Mutating an antibody Fv against a bacterial replication control protein

Target, a bacterial replication control protein: MSVNTYVYPYPINVFIIGVLGMTVEQFCEIHDYRQSTVASWVTRNRSVATLPCDFLYCLSLSSGQSMGSVYDELLALEDKFLKGLNPKKKKENID

Starting heavy (HC) and light (LC) chains, each numbered sequentially: VH: QVQLQQSGPRLVRPSQTLSLTCAISGDSIDTLYVTWSWIRQSPSRGLEWLGRTLVNFLRRNDYAVSVKSRITVNPDTSRNQFTLQLNSVTPEDTALYYCARTRISYDSGNRGFDYWGQGTLVTVSS VL: QSALTQPASVSGSPGQSITISCTGTSSDKGFAYSVSWYQQHPDKAPKVLLYEVTKRPSGVSSRFSGSKSGNTASLTISGLQAEDQADYHCSSLGPGPQYVFGGGTKLTVL

Here is the predicted structure of the unmutated complex.
Amino acid sequence: MSVNTYVYPYPINVFIIGVLGMTVEQFCEIHDYRQSTVASWVTRNRSVATLPCDFLYCLSLSSGQSMGSVYDELLALEDKFLKGLNPKKKKENID
Amino acid sequence: QVQLQQSGPRLVRPSQTLSLTCAISGDSIDTLYVTWSWIRQSPSRGLEWLGRTLVNFLRRNDYAVSVKSRITVNPDTSRNQFTLQLNSVTPEDTALYYCARTRISYDSGNRGFDYWGQGTLVTVSS
Amino acid sequence: QSALTQPASVSGSPGQSITISCTGTSSDKGFAYSVSWYQQHPDKAPKVLLYEVTKRPSGVSSRFSGSKSGNTASLTISGLQAEDQADYHCSSLGPGPQYVFGGGTKLTVL
Repeated sequence: MSVNTYVYPYPINVFIIGVLGMTVEQFCEIHDYRQSTVASWVTRNRSVATLPCDFLYCLSLSSGQSMGSVYDELLALEDKFLKGLNPKKKKENID
Repeated sequence: QVQLQQSGPRLVRPSQTLSLTCAISGDSIDTLYVTWSWIRQSPSRGLEWLGRTLVNFLRRNDYAVSVKSRITVNPDTSRNQFTLQLNSVTPEDTALYYCARTRISYDSGNRGFDYWGQGTLVTVSS
Repeated sequence: QSALTQPASVSGSPGQSITISCTGTSSDKGFAYSVSWYQQHPDKAPKVLLYEVTKRPSGVSSRFSGSKSGNTASLTISGLQAEDQADYHCSSLGPGPQYVFGGGTKLTVL
């Protein structure tokens, strides 16, 4: 079994897998949330600003953070995600 | 071959700060989907997770509720190491301290604490 | 005040199978997916035996297996050997995240 560390870097995936330490499937089962709905957001690169509040609340419960703190972290992850989709700008990010 | 090498003082006086370092070889502190933890063990309380640091996505620390007001975990990417600082120690903080790694993979989630340091017995006494 | 309950000790004879339990609270649905097991010999760091209830890392004997039922996870050691005499710890990942450990189980062989 090779160590497969690739994760599609959409903010929800990074937060659930990287911060919460579980698969997206496990997260959805824990919160009784429909996985196909979450998968459609990932496929369409749905903007963080349009995510349902009840999903942010699920993230809040699992992380122990306020919904506002979760939202701020997802926005930061979204900024990195969108920059990764535009490879022509890679060289400007030396800071 | 991943190795975690611990260093730091073994005797600390009450009310002072306990400070330990964990140096990483065979892996990078900023490896994707890896987190770095401190865990302690005492006869009265067994194994006790204290906190962790994540480096590569968000600069984020998570701490055990029992020590949250006194603990800091600091990554140092230039030296490939991370530190524990535990303030205002009492004899109740006497324990064997470990650093440990958790790797997360896309297909299997959290793989537990798969590499551990050698342990540092820290005594808090006047 | 461990959040996970393990028996303090278990014993068995060589060749037998033994099982060590780890019980979480009934409200912790994440427990079902996050249990890890560790073996610790005297004066050594813990070594992961199982993660995510049933999965074995490379190099861990197939004599070690895991299962769950409700909010109880179990580690089973088949074909018990003298070197299996050690302390065994369970852990889970709760909200926060917060890693928690059981109180540990001392296994005596023979």

All structures here, and all effects on binding, are computed rather than measured.

1. The first mutant is HC G109->N + LC Y33->K. HC G109 only grazes target T23, while LC Y33 rests against target Q26, E29 and I30 and hydrogen-bonds to E29. The change seems to hurt predicted binding, so the starting design stays. The mutant cannot be placed reliably on the target. Losing the tyrosine's ring and hydroxyl is a plausible cause, though the two mutations are not separated.

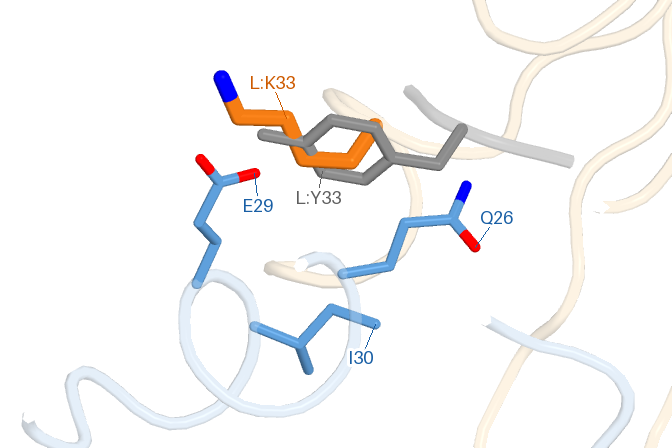
LC Y33->K beside target Q26, E29 and I30, with the old side chain gray, the new one orange and target residues blue. Throughout, dashed lines are the polar contacts of just the one model drawn; some don't hold up in repeat predictions, and the text doesn't count them.

2. HC L58->F + HC R60->K alters CDR-H2. The leucine touches target E73 and L77; the arginine lies against target V19, hydrogen-bonds to Q65 and forms a salt bridge with E73. Predicted affinity goes down, and the pair is dropped. No dependable structure emerges. Lysine keeps the charge but may lack the reach and hydrogen-bonding geometry to serve both polar partners.

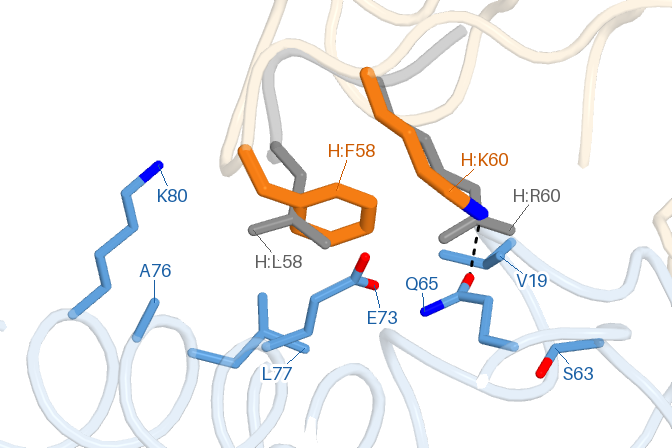
HC L58->F + HC R60->K, with target residues including V19, Q65, E73 and L77.

3. HC Y106->E replaces a CDR-H3 tyrosine that sits against target V7 and I17. This mutation is expected to raise affinity, and it is carried forward. The glutamate touches the same two residues, and HC N110 gains a backbone-to-backbone hydrogen bond with target G21. The loop may settle better, but the contacts do not explain why an acid is preferred beside two nonpolar side chains.

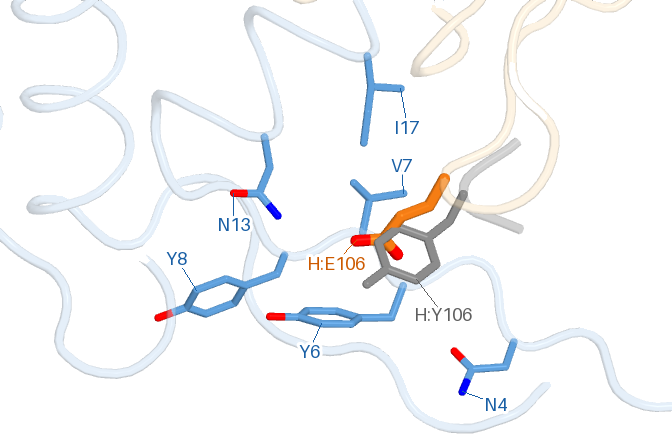
HC Y106->E, with target residues including V7, N13 and I17.

4. In HC R52->Y + HC E106->R, the original arginine hydrogen-bonds to the backbone of target V19, and the glutamate touches target V7 and I17. Modelled binding is greatly diminished, and neither mutation is kept. The resulting complex is uncertain. A lost backbone bond, the charge reversal or both could be responsible.

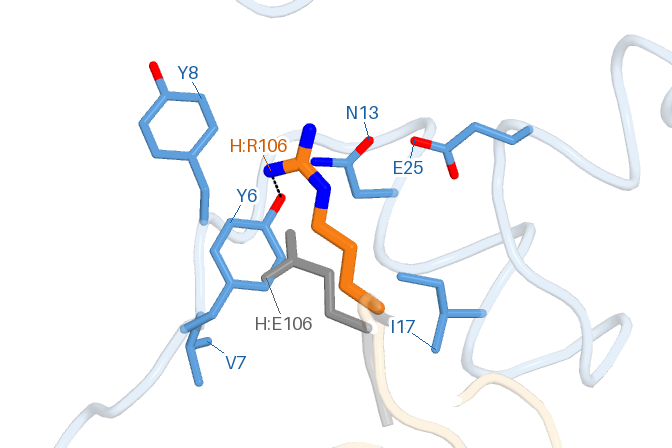
HC E106->R, with target residues including V7, I17 and E25.

5. HC L58->F + LC P95->F introduces two aromatic rings, where the leucine meets target E73 and L77 and the proline meets target S62. This form is predicted to grip about as tightly as the best design so far, which stays. HC F58 faces target V14, G18 and V19, while LC F95 reaches target I30, H31, L61 and S62. Broader contact evidently need not bring a gain. The tolerance of HC F58 here also points toward HC R60->K as the problem in mutant 2.

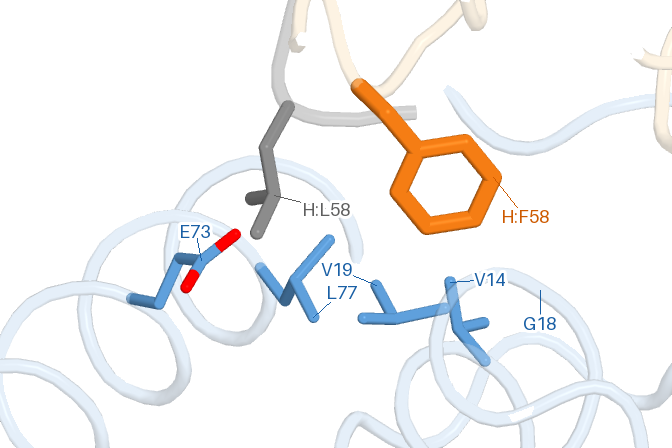
HC L58->F, with target V14, G18, V19, E73 and L77.

6. LC E52->Y + LC G96->Y replaces a glutamate that hydrogen-bonds to target Q26 and a glycine whose backbone bonds to those of target S62 and S63. The change seems to do little to computed binding and is not adopted. The binder shifts, with LC Y52 against target T23 and LC Y96 against target V19, L20, S62 and S63. LC Y33 loses target I30 and LC L93 loses target G21, so gains and losses may cancel.

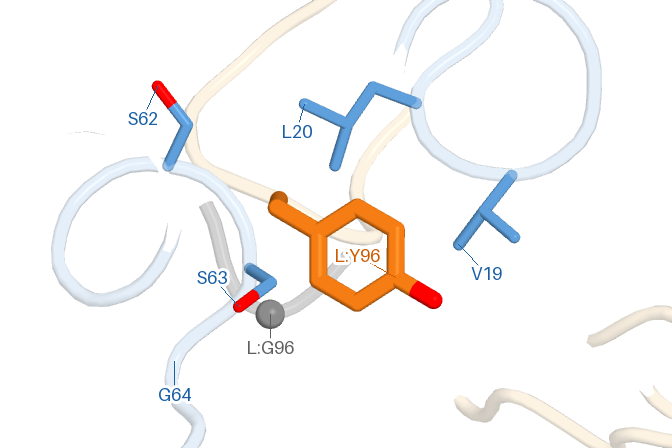
LC G96->Y, with target V19, L20, S62, S63 and G64.

7. Next is HC Y33->P + HC S105->I + HC E106->G + LC Y33->M. HC Y33 touches target V7, HC S105 brushes target I17, and HC E106 contacts both; LC Y33 covers target Q26, E29 and I30. Predicted affinity falls sharply, and the set is discarded. With no trustworthy structure, blame cannot be assigned, although removing two interface rings while changing loop flexibility could well be costly.

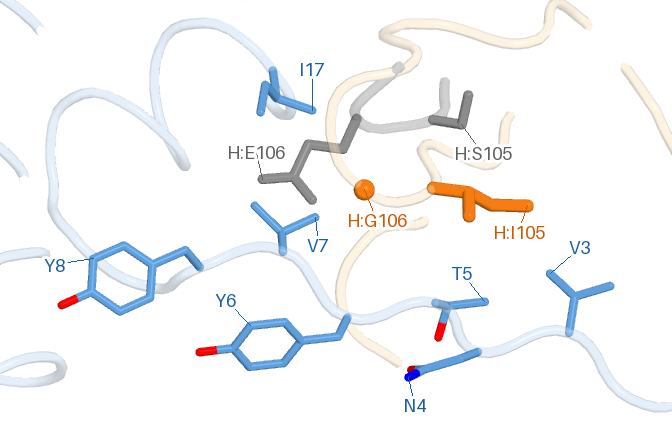
HC E106->G + HC S105->I, with target residues including V3, V7 and I17.

8. LC K29->R changes a CDR-L1 lysine that scarcely reaches target I30. It is expected to leave affinity about intact and is not carried forward. The arginine leans on target I30, hydrogen-bonds to the backbones of E29 and I30, and forms a salt bridge with D32. Such polar bonds may only repay the cost of shedding water and immobilizing a long side chain.

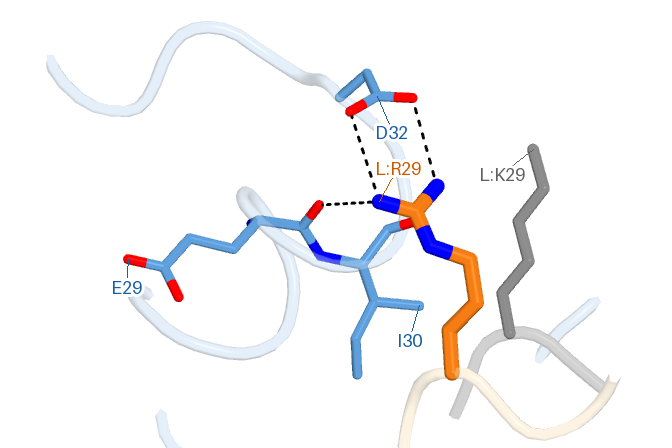
LC K29->R, with target E29, I30 and D32.

9. HC L54->F enlarges a CDR-H2 residue in faint contact with target G18 and V19. Modelled binding is preserved, and the leucine stays. The ring settles on target G18, and HC R52 gains a bond to that residue's backbone. However, HC E106 loses target I17 and HC N110 loses its bond to target G21, suggesting an even trade.

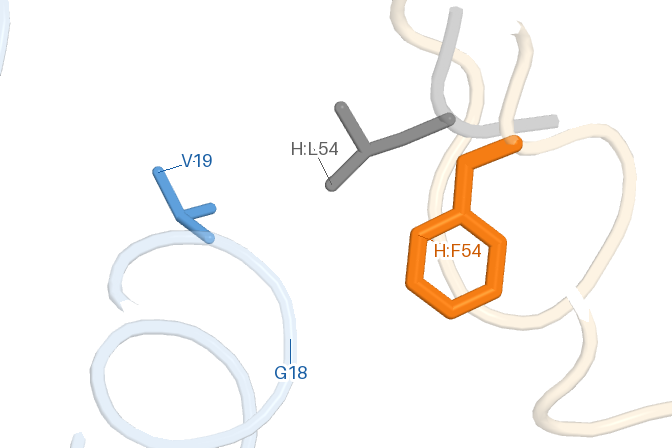
HC L54->F, with target G18 and V19.

10. In HC L32->G + HC F57->P, the CDR-H1 leucine has no lasting target contact. The CDR-H2 phenylalanine covers target V14 and G18, and its backbone hydrogen-bonds to target K80. This form is predicted to grip far more tightly and becomes the best design so far. HC P57 retains target V14 and the K80 bond, HC G32 stays clear of the target, and HC L58 gains target V19. Proline may hold CDR-H2 in a useful shape, or glycine may relax CDR-H1.

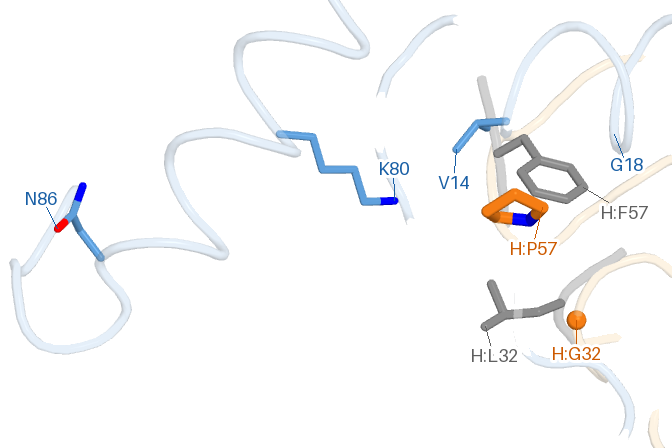
HC F57->P + HC L32->G, with target V14, G18, K80 and N86.

11. HC P57->Y replaces that proline, which touches target V14 and bonds through its backbone to target K80. The change seems to hurt predicted binding, so proline stays. Tyrosine keeps the bond but loses target V14, and the binder shifts, taking HC Y33 off target I17 and G18. In this background, proline probably helps seat the neighbouring loops on the target helix.

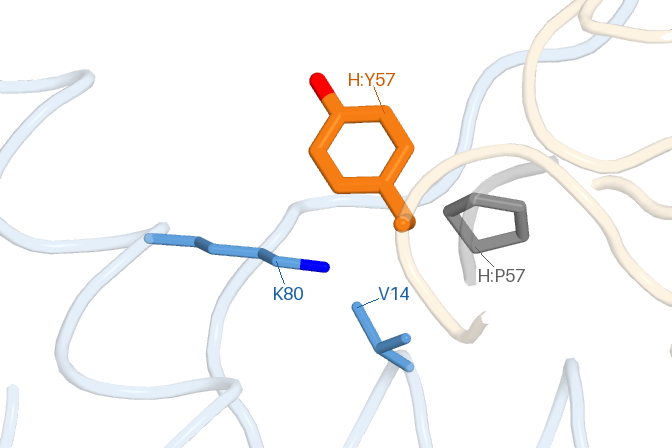
HC P57->Y, with target V14 and K80.

12. This mutant is HC R60->F + HC I104->S + HC N110->Y + LC K29->H. The arginine engages target V19, Q65 and E73, and the isoleucine touches target I17 and G21. The asparagine bonds to the backbone of target G21, and the lysine rests on target I30. Computed affinity drops steeply, and nothing is kept. HC F60 has the same neighbours but no hydrogen bond or salt bridge. HC S104 and HC Y110 bond to the target backbone, while LC H29 hardly reaches target I30. Losing the arginine's polar bonds is a likely cause, though it is not isolated.

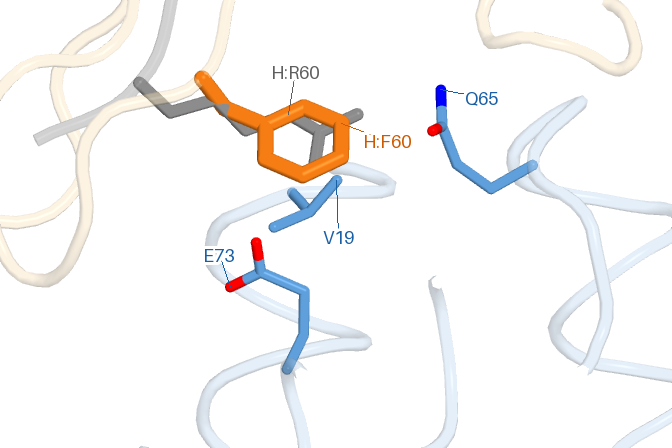
HC R60->F, with target V19, Q65 and E73.

13. HC L58->N + LC L93->E + LC P95->L + LC G96->E mostly alters CDR-L3. In that order, the old residues touch target V19 and L77, target G21, target S62 and the backbone of that same serine. Predicted binding is greatly diminished, and the set is rejected. HC N58 trades its nonpolar contacts for a hydrogen bond to target K80. LC E93 and LC L95 make only glancing contact, while LC E96 keeps the backbone bond and meets target S63 and G64. Making two interface leucines polar may be the main cost.

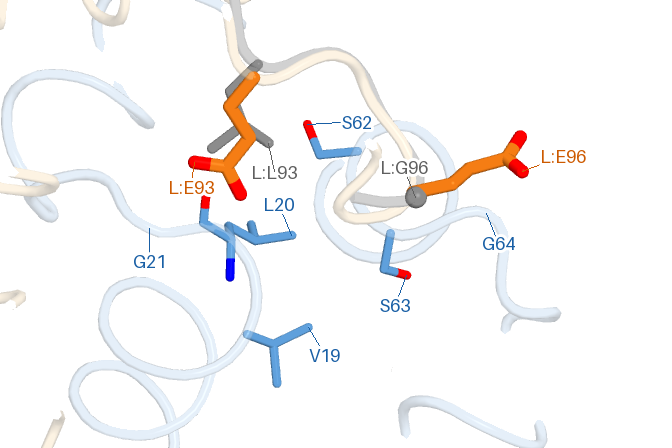
LC G96->E + LC L93->E, with target residues including L20, G21, S62 and S63.

14. LC P95->S changes only the proline lying against target S62. It is expected to leave affinity essentially intact, and the best design so far stands. Serine touches the same residue, suggesting that the proline ring is dispensable here.

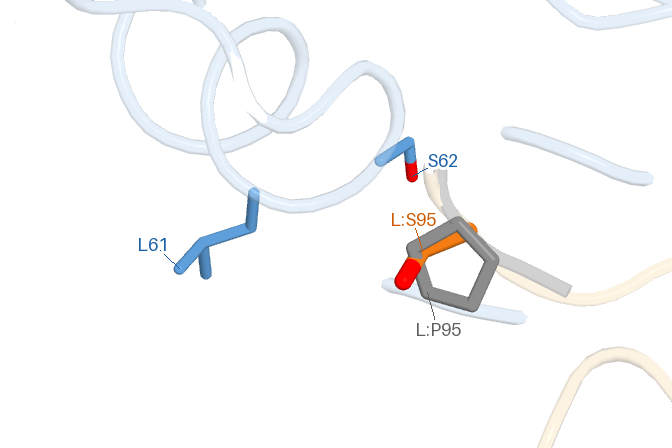
LC P95->S, with target L61 and S62.

15. Next comes HC G32->L + HC P57->Y + HC I104->S + LC G30->R. HC G32 has no steady partner, HC P57 engages target V14 and K80, HC I104 touches target I17 and G21, and LC G30 skims target I30. This form is predicted to grip more tightly, and all four mutations are carried forward. The binder shifts, bringing HC L32 against target V7 and P87. HC Y57 nestles among target P9, L77, K80 and P87 and bonds to the backbones of F81 and L85. LC R30 touches target M22 and bonds to the backbones of L20 and S62, while HC S104 makes little contact. HC D27 also gains a salt bridge with target K90. Since HC P57->Y alone is unfavourable in mutant 11, its fit probably depends on the accompanying mutations.

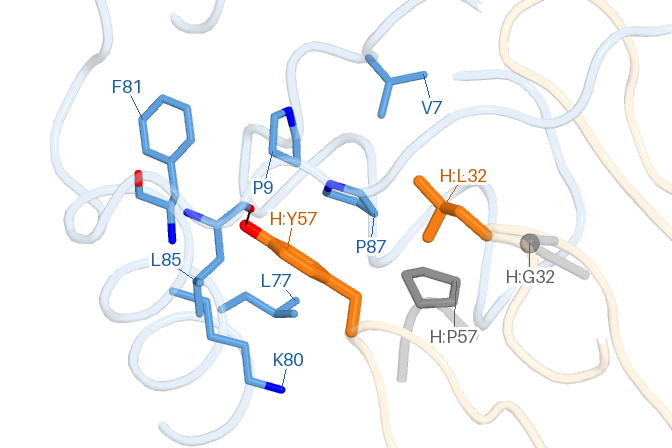
HC P57->Y + HC G32->L, with target V7, P9, L77, K80, F81, L85 and P87.

16. In HC T31->W + HC G109->N, the threonine rests on target K90, and the glycine lightly brushes target G21, M22, T23 and Q26. The change seems to hurt modelled binding and is dropped. HC N109 touches target M22 and hydrogen-bonds to Q26, but HC W31 finds no stable partner. HC D27 loses its salt bridge with target K90, and HC L32 loses target P87. The disruption of CDR-H1 probably outweighs the new bond, although HC G109->N also appears in mutant 1 and may share the blame.

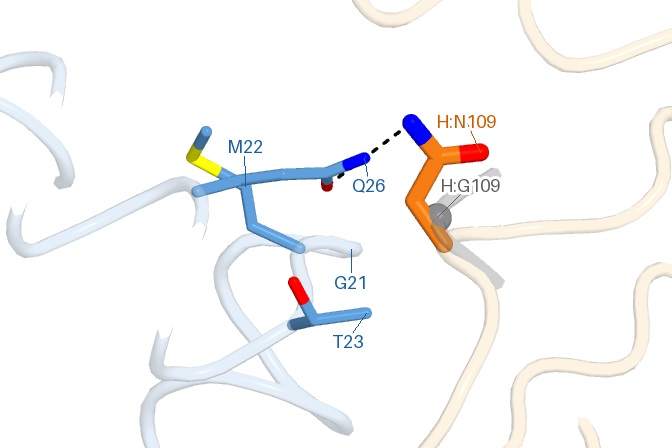
HC G109->N, with target G21, M22, T23 and Q26.

The best design overall is mutant 15, predicted to bind far better than the start and modelled with a confident interface. Its net mutations are HC F57->Y + HC I104->S + HC Y106->E + LC G30->R.

Its sequence: VH: QVQLQQSGPRLVRPSQTLSLTCAISGDSIDTLYVTWSWIRQSPSRGLEWLGRTLVNYLRRNDYAVSVKSRITVNPDTSRNQFTLQLNSVTPEDTALYYCARTRSSEDSGNRGFDYWGQGTLVTVSS VL: QSALTQPASVSGSPGQSITISCTGTSSDKRFAYSVSWYQQHPDKAPKVLLYEVTKRPSGVSSRFSGSKSGNTASLTISGLQAEDQADYHCSSLGPGPQYVFGGGTKLTVL

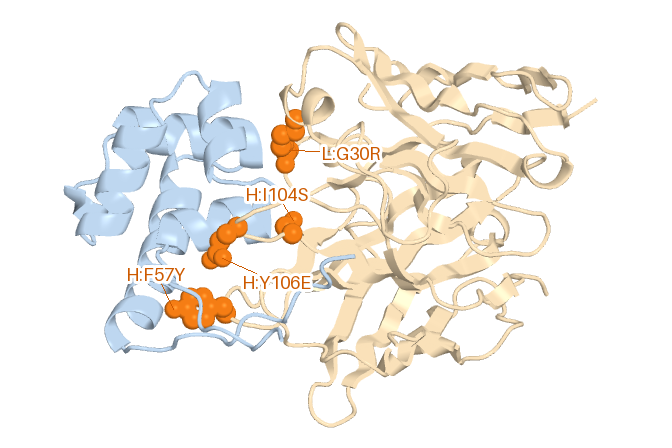
The whole final complex, with the target pale blue, the binder pale orange and side chains that differ from the start as orange spheres.

The predictions favour a binder that covers target V14, I17, G18 and V19 with aromatic or nonpolar side chains at HC 33, 54 and 58. Around this patch, they favour arginine at HC 60 for target Q65 and E73, arginines at HC 52 and LC 30 for the target backbone, and tyrosine at LC 33 for target Q26, E29 and I30. Glutamate over tyrosine at HC 106 is the only gain traced to a single mutation. HC 57 depends on context: proline beats tyrosine in one arrangement, whereas in the final one tyrosine joins HC L32 and HC D27 in holding the target stretch from K80 to K90.

LC 95 and LC 29 appear to tolerate some variation, and extra contacts there bring no predicted benefit. The predictions argue against removing HC R60 or the tyrosines at HC 33 and LC 33, making HC L58 and LC L93 polar, placing arginine or glycine at HC 106, and adding bulk at HC 31. Each of these warnings comes from combined mutations, so the individual costs remain uncertain.